# Minibinder design against a Thermoplasmatales SCP2 domain-containing protein

The target is an SCP2 domain-containing protein from Thermoplasmatales.

Target sequence: MASSDILKEMIGQFSGNELVKKEIAGFDKTFQFSTTEGKDYFVTVTSGDVKFAEGKAPSASVTITGKDEVLSDLYLGKADPVMSYMSGKIKVSGDIMSATKIMGLLKKLKK

Starting binder: QKKIKEVEIFALKDDKEGVKDAREFARIIRKYYPNIKVTVIPVPEDDEELLEKFYKYKKEQGNDGGKFAVRVIYEDD

Structure prediction before any mutation:
Amino acid sequence: MASSDILKEMIGQFSGNELVKKEIAGFDKTFQFSTTEGKDYFVTVTSGDVKFAEGKAPSASVTITGKDEVLSDLYLGKADPVMSYMSGKIKVSGDIMSATKIMGLLKKLKK
Amino acid sequence: QKKIKEVEIFALKDDKEGVKDAREFARIIRKYYPNIKVTVIPVPEDDEELLEKFYKYKKEQGNDGGKFAVRVIYEDD
């Protein structure tokens, strides 16, 4: 299962979740994901809503680049985002603190 | 493989939000990776050498749109 499919499914599970809406209130950002294999997709957070789309966003606050398997492991909670960043398994362009916030949200919802 | 020994986190001294973000990132590393030495380095605006390092590491390690720079120091092989 490609990393884009995993994230799309997880975003669908967040839709309508009041805990998620509270956590991201006032947090309007676009997160671009790009695999080293060439696949692009993005997540838009606006007005307490989270949406997935394929391709490149018109503008992105944060771009996360890595191997498809590495990104899949991050979404599934099998790899730590801070260690992956520090070890160079992912590259982050833009604000890393925003990136850690979204990854922390994913961990909270994987109970 | 290479093991991370130390992490240095640079923030512009007069950017209070940048210093706050750097300390929070350091806190996260110390909490989950207690064997990694973490140092937060405030960069004065008049220290040309540290300013060059700040912008160099922001580019090399990432976080170019954030308010702090990260340098990772590995243990010898």
């Amino acid at each position: 299962m490609a990393s884009s499919d995993i994230l799309k499914e997880m975003i669908g599970q967040f839709s309508g979740n009041e805990l998620v809406k509270k956590e991201i209130a006032g947090f309007d950002k676009t997160f671009q994901f790009s695999t080293t294999e060439g696949k692009d997709y993005f997540v838009t957070v606006t007005s307490g809503d989270v949406k997935f789309a394929e391709g490149k966003a018109p503008s992105a606050s944060v771009t996360i680049t890595g191997k498809d398997e590495v990104l899949s492991d991050l979404y599934l909670g099998k790899a730590d985002p801070v260690m992956s960043y520090m070890s160079g398994k992912i590259k982050v362009s833009g604000d890393i603190m925003s990136a850690t916030k979204i990854m922390g949200l994913l961990k909270k919802l994987k109970k | 493989q290479k093991k991370i020994k130390e992490v240095e986190i640079f923030a512009l001294k007069d950017d209070k939000e940048g210093v706050k973000d750097a300390r929070e990132f350091a806190r996260i590393i110390r909490k989950y990776y207690p064997n990694i030495k973490v140092t937060v380095i405030p960069v004065p605006e008049d220290d040309e050498e540290l300013l060059e390092k700040f912008y160099k590491y922001k580019k090399e390690q990432g976080n170019d749109g954030g308010k702090f720079a990260v340098r990772v120091i590995y243990e010898d092989d």

All structures and binding outcomes described here are computed predictions, not measurements.

## Trial 1

Changing Y to N at position 33 and G to M at position 62, both in binder loops, decreases predicted affinity. In the parent, here the starting design, Y33 hydrogen bonds to target D80 and rests against D80 and M83. The smaller N33 holds neither. M62 reaches target K91, but binder Q61 and N63 lose hydrogen bonds to the target backbone. Either the missing ring or the loss of a flexible glycine could be responsible. The parent is kept.

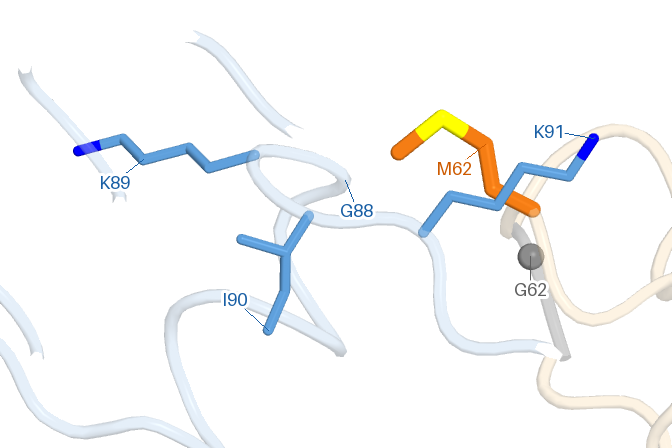
G to M at position 62 near target K89, I90 and K91, with the old residue in gray (overlaid on the new pose), the new one in orange and the target's residues in blue. Only one of the repeated predictions is pictured each time, with dashes for its possible hydrogen bonds; the text counts only contacts that most of the models share.

## Trial 2

With Q to W at position 61 and G to Q at position 66, the design ranks far worse and is dropped. The parent's Q61, in helix 2, hydrogen bonds to the backbone of target Y85 and M86, while its G66 pairs backbone to backbone with target G94. The variant cannot be placed reliably on the target, so crowding by the larger side chains is only a possible explanation.

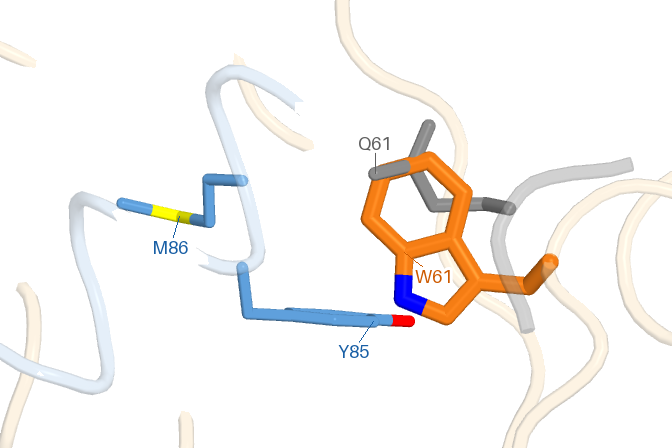
Q to W at position 61, overlaid on the parent's pose beside target Y85 and M86.

## Trial 3

Q to M at position 61 and D to E at position 64 leave predicted affinity about the same, and the parent stays. Methionine gives up glutamine's side-chain hydrogen bonds but lies against target Y85 and M86, so nonpolar contact may compensate. In the following loop, E64 loses the bond that D64 makes to target S93, which suggests that this bond is dispensable.

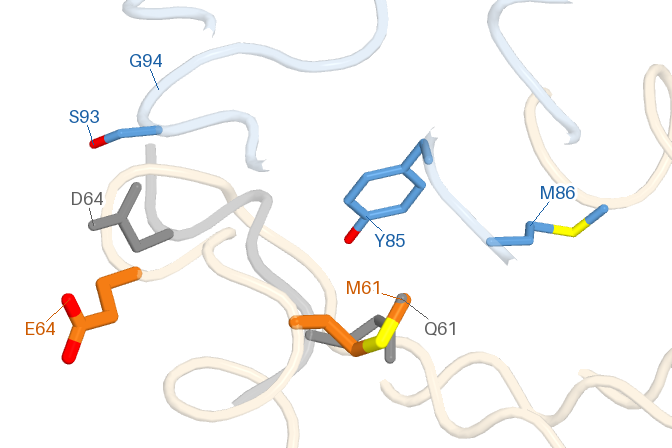
Q to M at position 61 and D to E at position 64, with target Y85, M86, S93 and G94.

## Trial 4

The variant with Y to W at position 33 and G to Y at position 66 underperforms heavily in silico and is discarded. It has no dependable pose to compare with the parent, where Y33 meets target D80 and M83 and G66 bonds to target G94. As in trial 2, a large residue replaces G66, hinting that this loop has little room, although the tryptophan may also contribute.

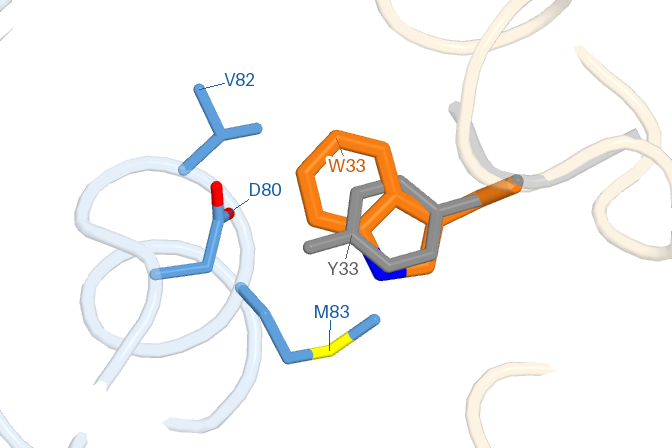
Y to W at position 33, overlaid on the parent's pose beside target D80, V82 and M83.

## Trial 5

For D to Q at position 21 with Q to S at position 61, the predicted effect is negative, so neither is kept. D21 in binder helix 1 leans on target M97, which Q21 only grazes. S61 still hydrogen bonds to target Y85, but no longer packs against it or bonds to target M86. Both changes reduce packing, and the remaining polar contacts apparently do not make up for it.

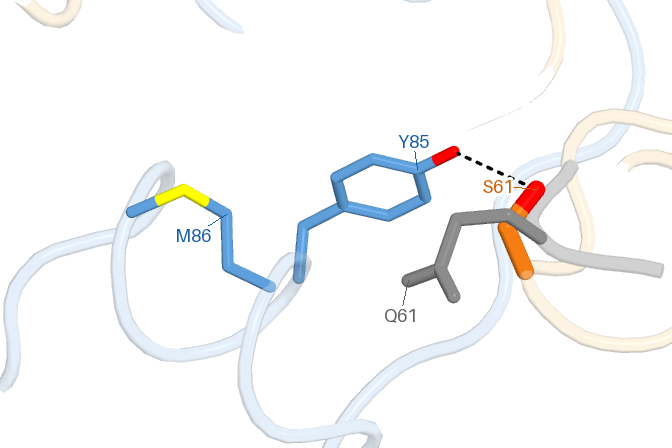
Q to S at position 61, with target Y85 and M86.

## Trial 6

Changing N to L at position 63 and G to Y at position 66 sharply decreases predicted affinity, and the parent stands. Its N63 and G66 tie the binder loop to the backbone of target V92, G94 and I96. No reliable complex emerges for the variant. Leucine lacks asparagine's hydrogen-bonding amide, and tyrosine again adds bulk where the two backbones meet; either could unseat the loop.

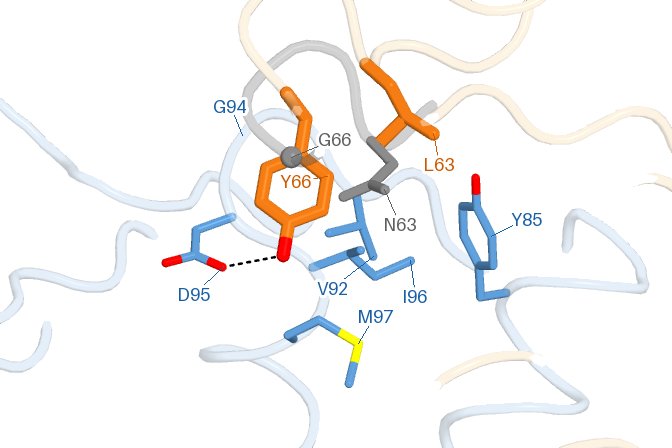
N to L at position 63 and G to Y at position 66, with target residues including V92, G94 and I96.

## Trial 7

D to E at position 21 together with G to Y at position 65 is inferior by the score and is not retained. E21 keeps contact with target M97, but its negative charge lies near that of target D95. Y65 only brushes target S93 and G94. Nearby binder residues lose hydrogen bonds to target M86, V92 and S93, while N63 gains one to target G94. Charge repulsion and a disturbed loop are both plausible costs.

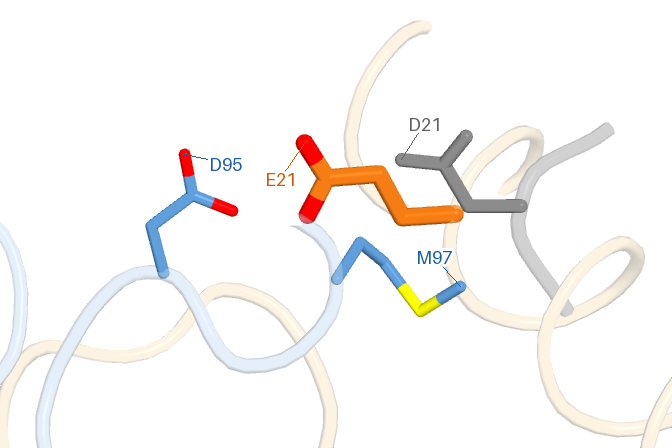
D to E at position 21, with target D95 and M97.

## Trial 8

With Y to F at position 33 and Q to M at position 61, the design ranks about level with the parent, which remains in place. Lacking a hydroxyl, F33 loses the hydrogen bond to target D80, but its ring touches target D80, V82, M83 and M86. M61 stays against target Y85, while binder N63 loses its backbone bond to target V92. Broader nonpolar contact may offset the lost bonds.

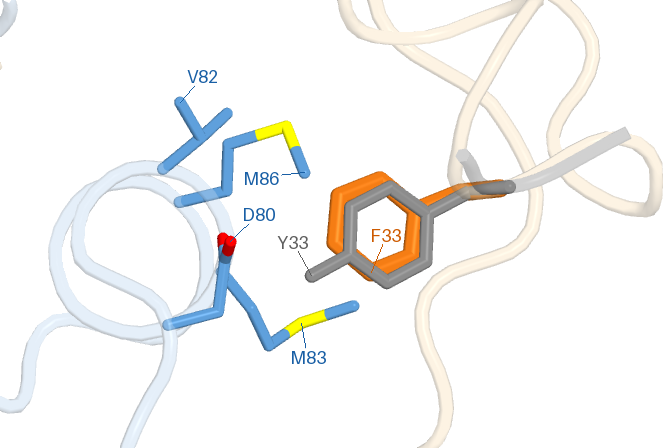
Y to F at position 33, with target D80, V82, M83 and M86.

## Trial 9

Predicted affinity decreases with I to M at position 4 and V to Y at position 70, and both are dropped. M4 covers target M83 and M86 as isoleucine does, and Y70 in strand 3 touches target M86 as well as Y85. However, the binder shifts: its helix 1 picks up target T100, while its Q61 and N63 lose bonds to the backbone of target Y85, M86 and V92. The bulky tyrosine may be pushing the interface out of alignment.

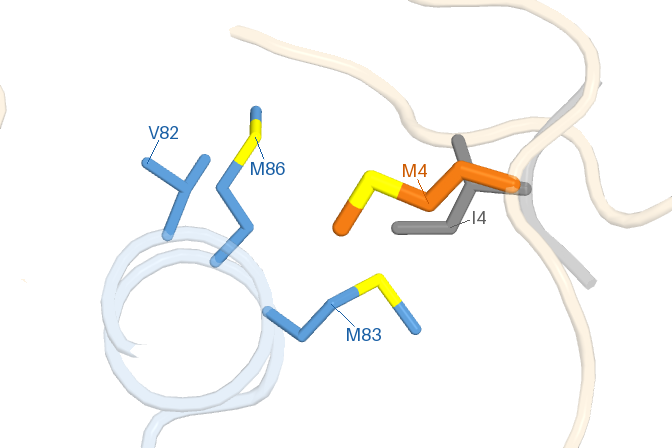
I to M at position 4 beside target V82, M83 and M86, with the parent overlaid on the new pose.

## Trial 10

I to N at position 4 and D to N at position 64 have a strongly negative predicted effect, so the parent is kept. Neither asparagine holds a lasting contact with the target, and binder Q61 loses its bond to target Y85. Since the bond from position 64 to target S93 also disappears in trial 3 without a net penalty, the likelier cause is the loss of I4's hydrophobic cover over target M83 and M86.

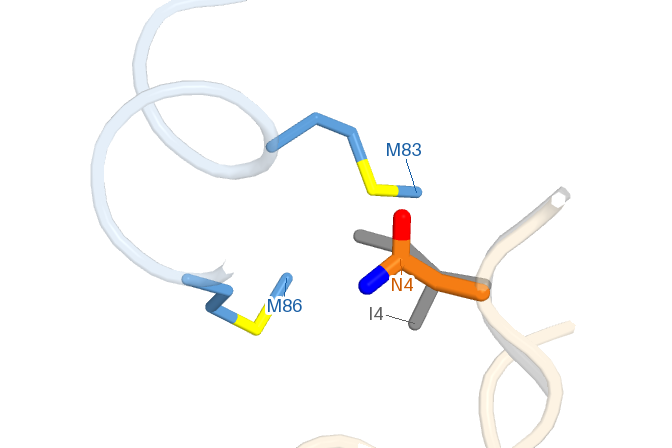
I to N at position 4 beside target M83 and M86, with the parent overlaid on the new pose.

## Trial 11

The design with I to L at position 28 and N to R at position 63 ranks worse and is set aside. Position 28, in helix 1, is marginal to the interface with either residue. R63 loses all of asparagine's contacts with target V92 and I96, and binder Q61 loses its hydrogen bonds too. A long, charged side chain probably fits poorly where a short amide reaches the target backbone.

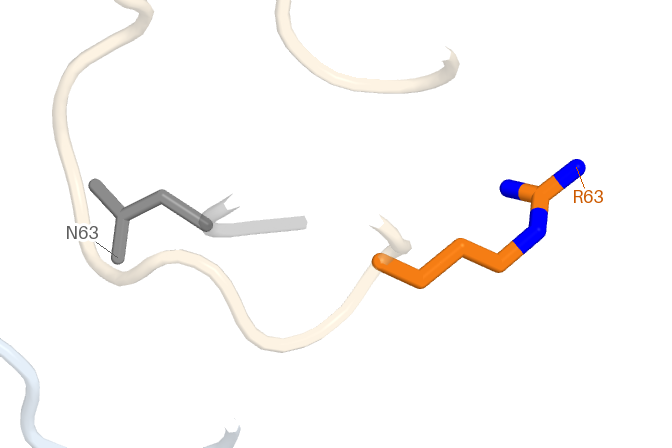
N to R at position 63, with the parent overlaid on the new pose and no target residue near enough to draw.

## Trial 12

Combining Q to M at position 61 with F to I at position 68 gives a design that outperforms the parent in silico and replaces it. M61 rests on target Y85. The loop residue I68 keeps phenylalanine's contact with target I96 but releases M97, and binder Y33 gains contact with target M86. M61 also appears in the neutral trials 3 and 8, so the smaller residue at 68 may be helping the surfaces settle together, but neither change is tested alone.

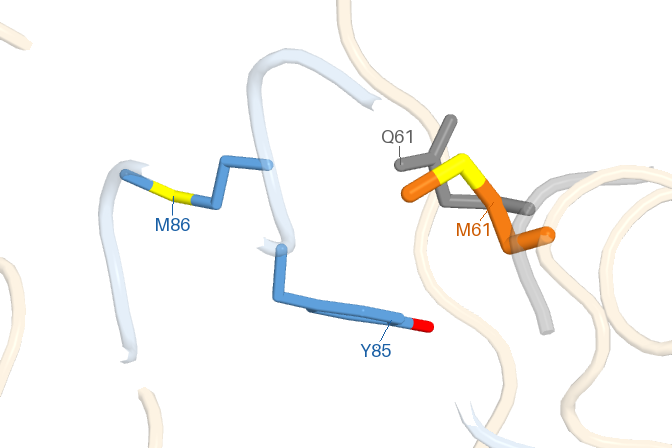
Q to M at position 61, with target Y85 and M86.

## Trial 13

Against the new parent, D to L at position 21 with F to V at position 25 is far inferior by the score and is rejected. The parent's F25 extends from helix 1 across target V82, Y85, I96 and M97, and its D21 touches target M97. Valine is probably too small to span that hydrophobic patch. The variant's placement is too uncertain to confirm this, and L21 may share the responsibility.

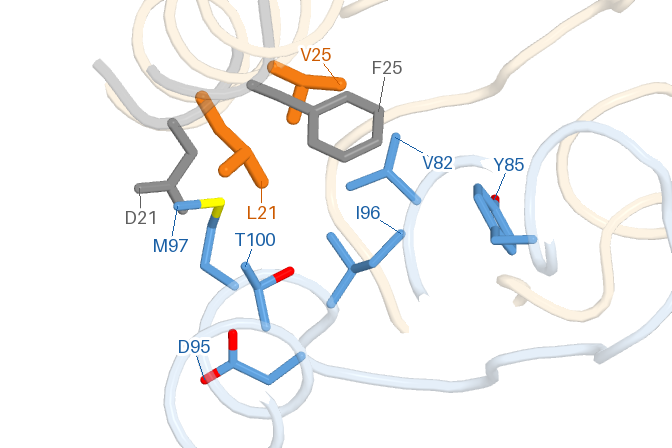
F to V at position 25 and D to L at position 21, with target residues including V82, Y85, I96 and M97.

## Trial 14

L to G at position 50 and Y to R at position 74 increase predicted affinity, and both are carried forward. Position 50, in helix 2, has no stable contact with the target before or after. At position 74, in strand 3, arginine skims target M86 and S87 much as tyrosine does. These contacts do not explain the gain.

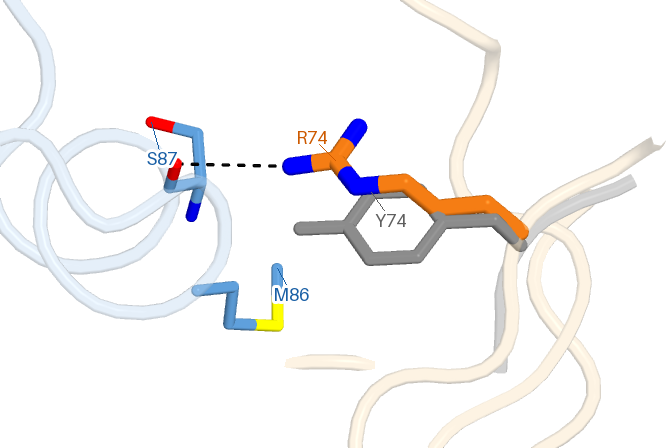
Y to R at position 74, with target M86 and S87.

## Trial 15

The predicted effect of E to D at position 60 and G to S at position 66 is neutral, and the parent is unchanged. D60 loses a faint contact with target K91. S66 forms a backbone hydrogen bond with target G94, which the glycine only grazes in this parent, and binder N63 gains contact with target Y85. Alongside the glutamine and tyrosine variants, this suggests that position 66 needs a small residue, though not necessarily glycine.

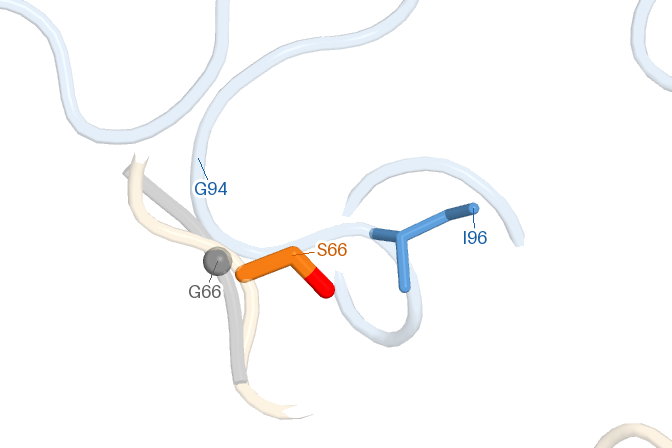
G to S at position 66, with target G94 and I96.

## Trial 16

With Y to E at position 32 and E to K at position 60, the design ranks better and becomes the parent. Y32 in helix 1 has no lasting target contact, whereas E32 sits near the similarly charged target D80. K60, like the glutamate before it, hardly reaches target K91. Neither pairing looks favorable, so the contacts leave the improvement unexplained.

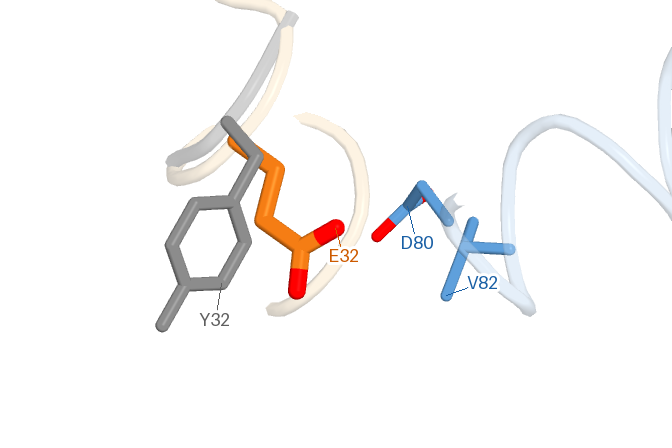
Y to E at position 32, with target D80 and V82.

## Trial 17

Predicted affinity is essentially unchanged by K to R at position 31 and P to L at position 42, and neither is adopted. These positions, in binder helix 1 and strand 2, make no persistent contact with the target in either design, consistent with the neutral result.

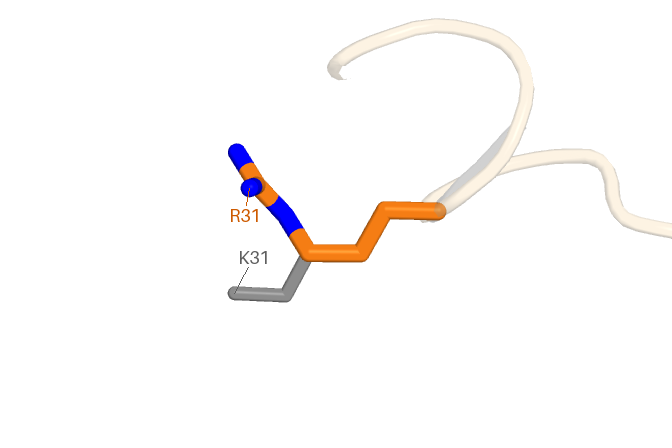
K to R at position 31, with no target residue near enough to draw.

## Final design

The best design is the one from trial 16, which ranks far better than the start. It carries Y to E at position 32, L to G at 50, E to K at 60, Q to M at 61, F to I at 68 and Y to R at 74.

Final binder: QKKIKEVEIFALKDDKEGVKDAREFARIIRKEYPNIKVTVIPVPEDDEEGLEKFYKYKKKMGNDGGKIAVRVIREDD

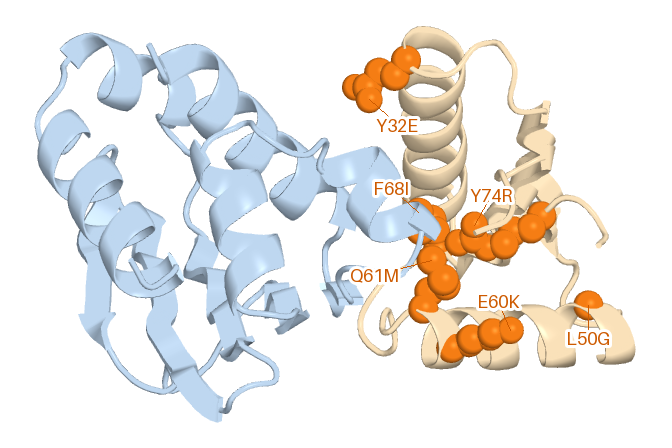
The final complex, with the target in pale blue, the binder in pale orange and the side chains that differ from the start as orange spheres.

## What this target wants from a binder

The predictions favor well-fitted hydrophobic cover over target V82, M83, Y85, M86, I96 and M97. On the binder, that means a large aromatic residue at 25, a nonpolar one at 4, and tyrosine or phenylalanine at 33. Methionine at 61 is favored in combination with isoleucine at 68. Binder I29, V70 and V72 complete the surface over target Y85 and M86, while binder D21 and E24 lie against target M97.

Along target V92 to I96, the predictions favor a compact binder loop that can hydrogen bond to the backbone, with asparagine at 63 and glycine or serine at 66. The binder pairs G50 with R74 and E32 with K60 are also favored, for unclear reasons, although R74 does bond to the backbone of target S87 in the final model.

The changes to avoid appear to be bulky replacements at 62, 63, 65, 70 and especially 66, smaller residues in place of the rings at 25 and 33, and a polar residue at 4. Every trial combines two changes, so these preferences for individual positions remain inferences.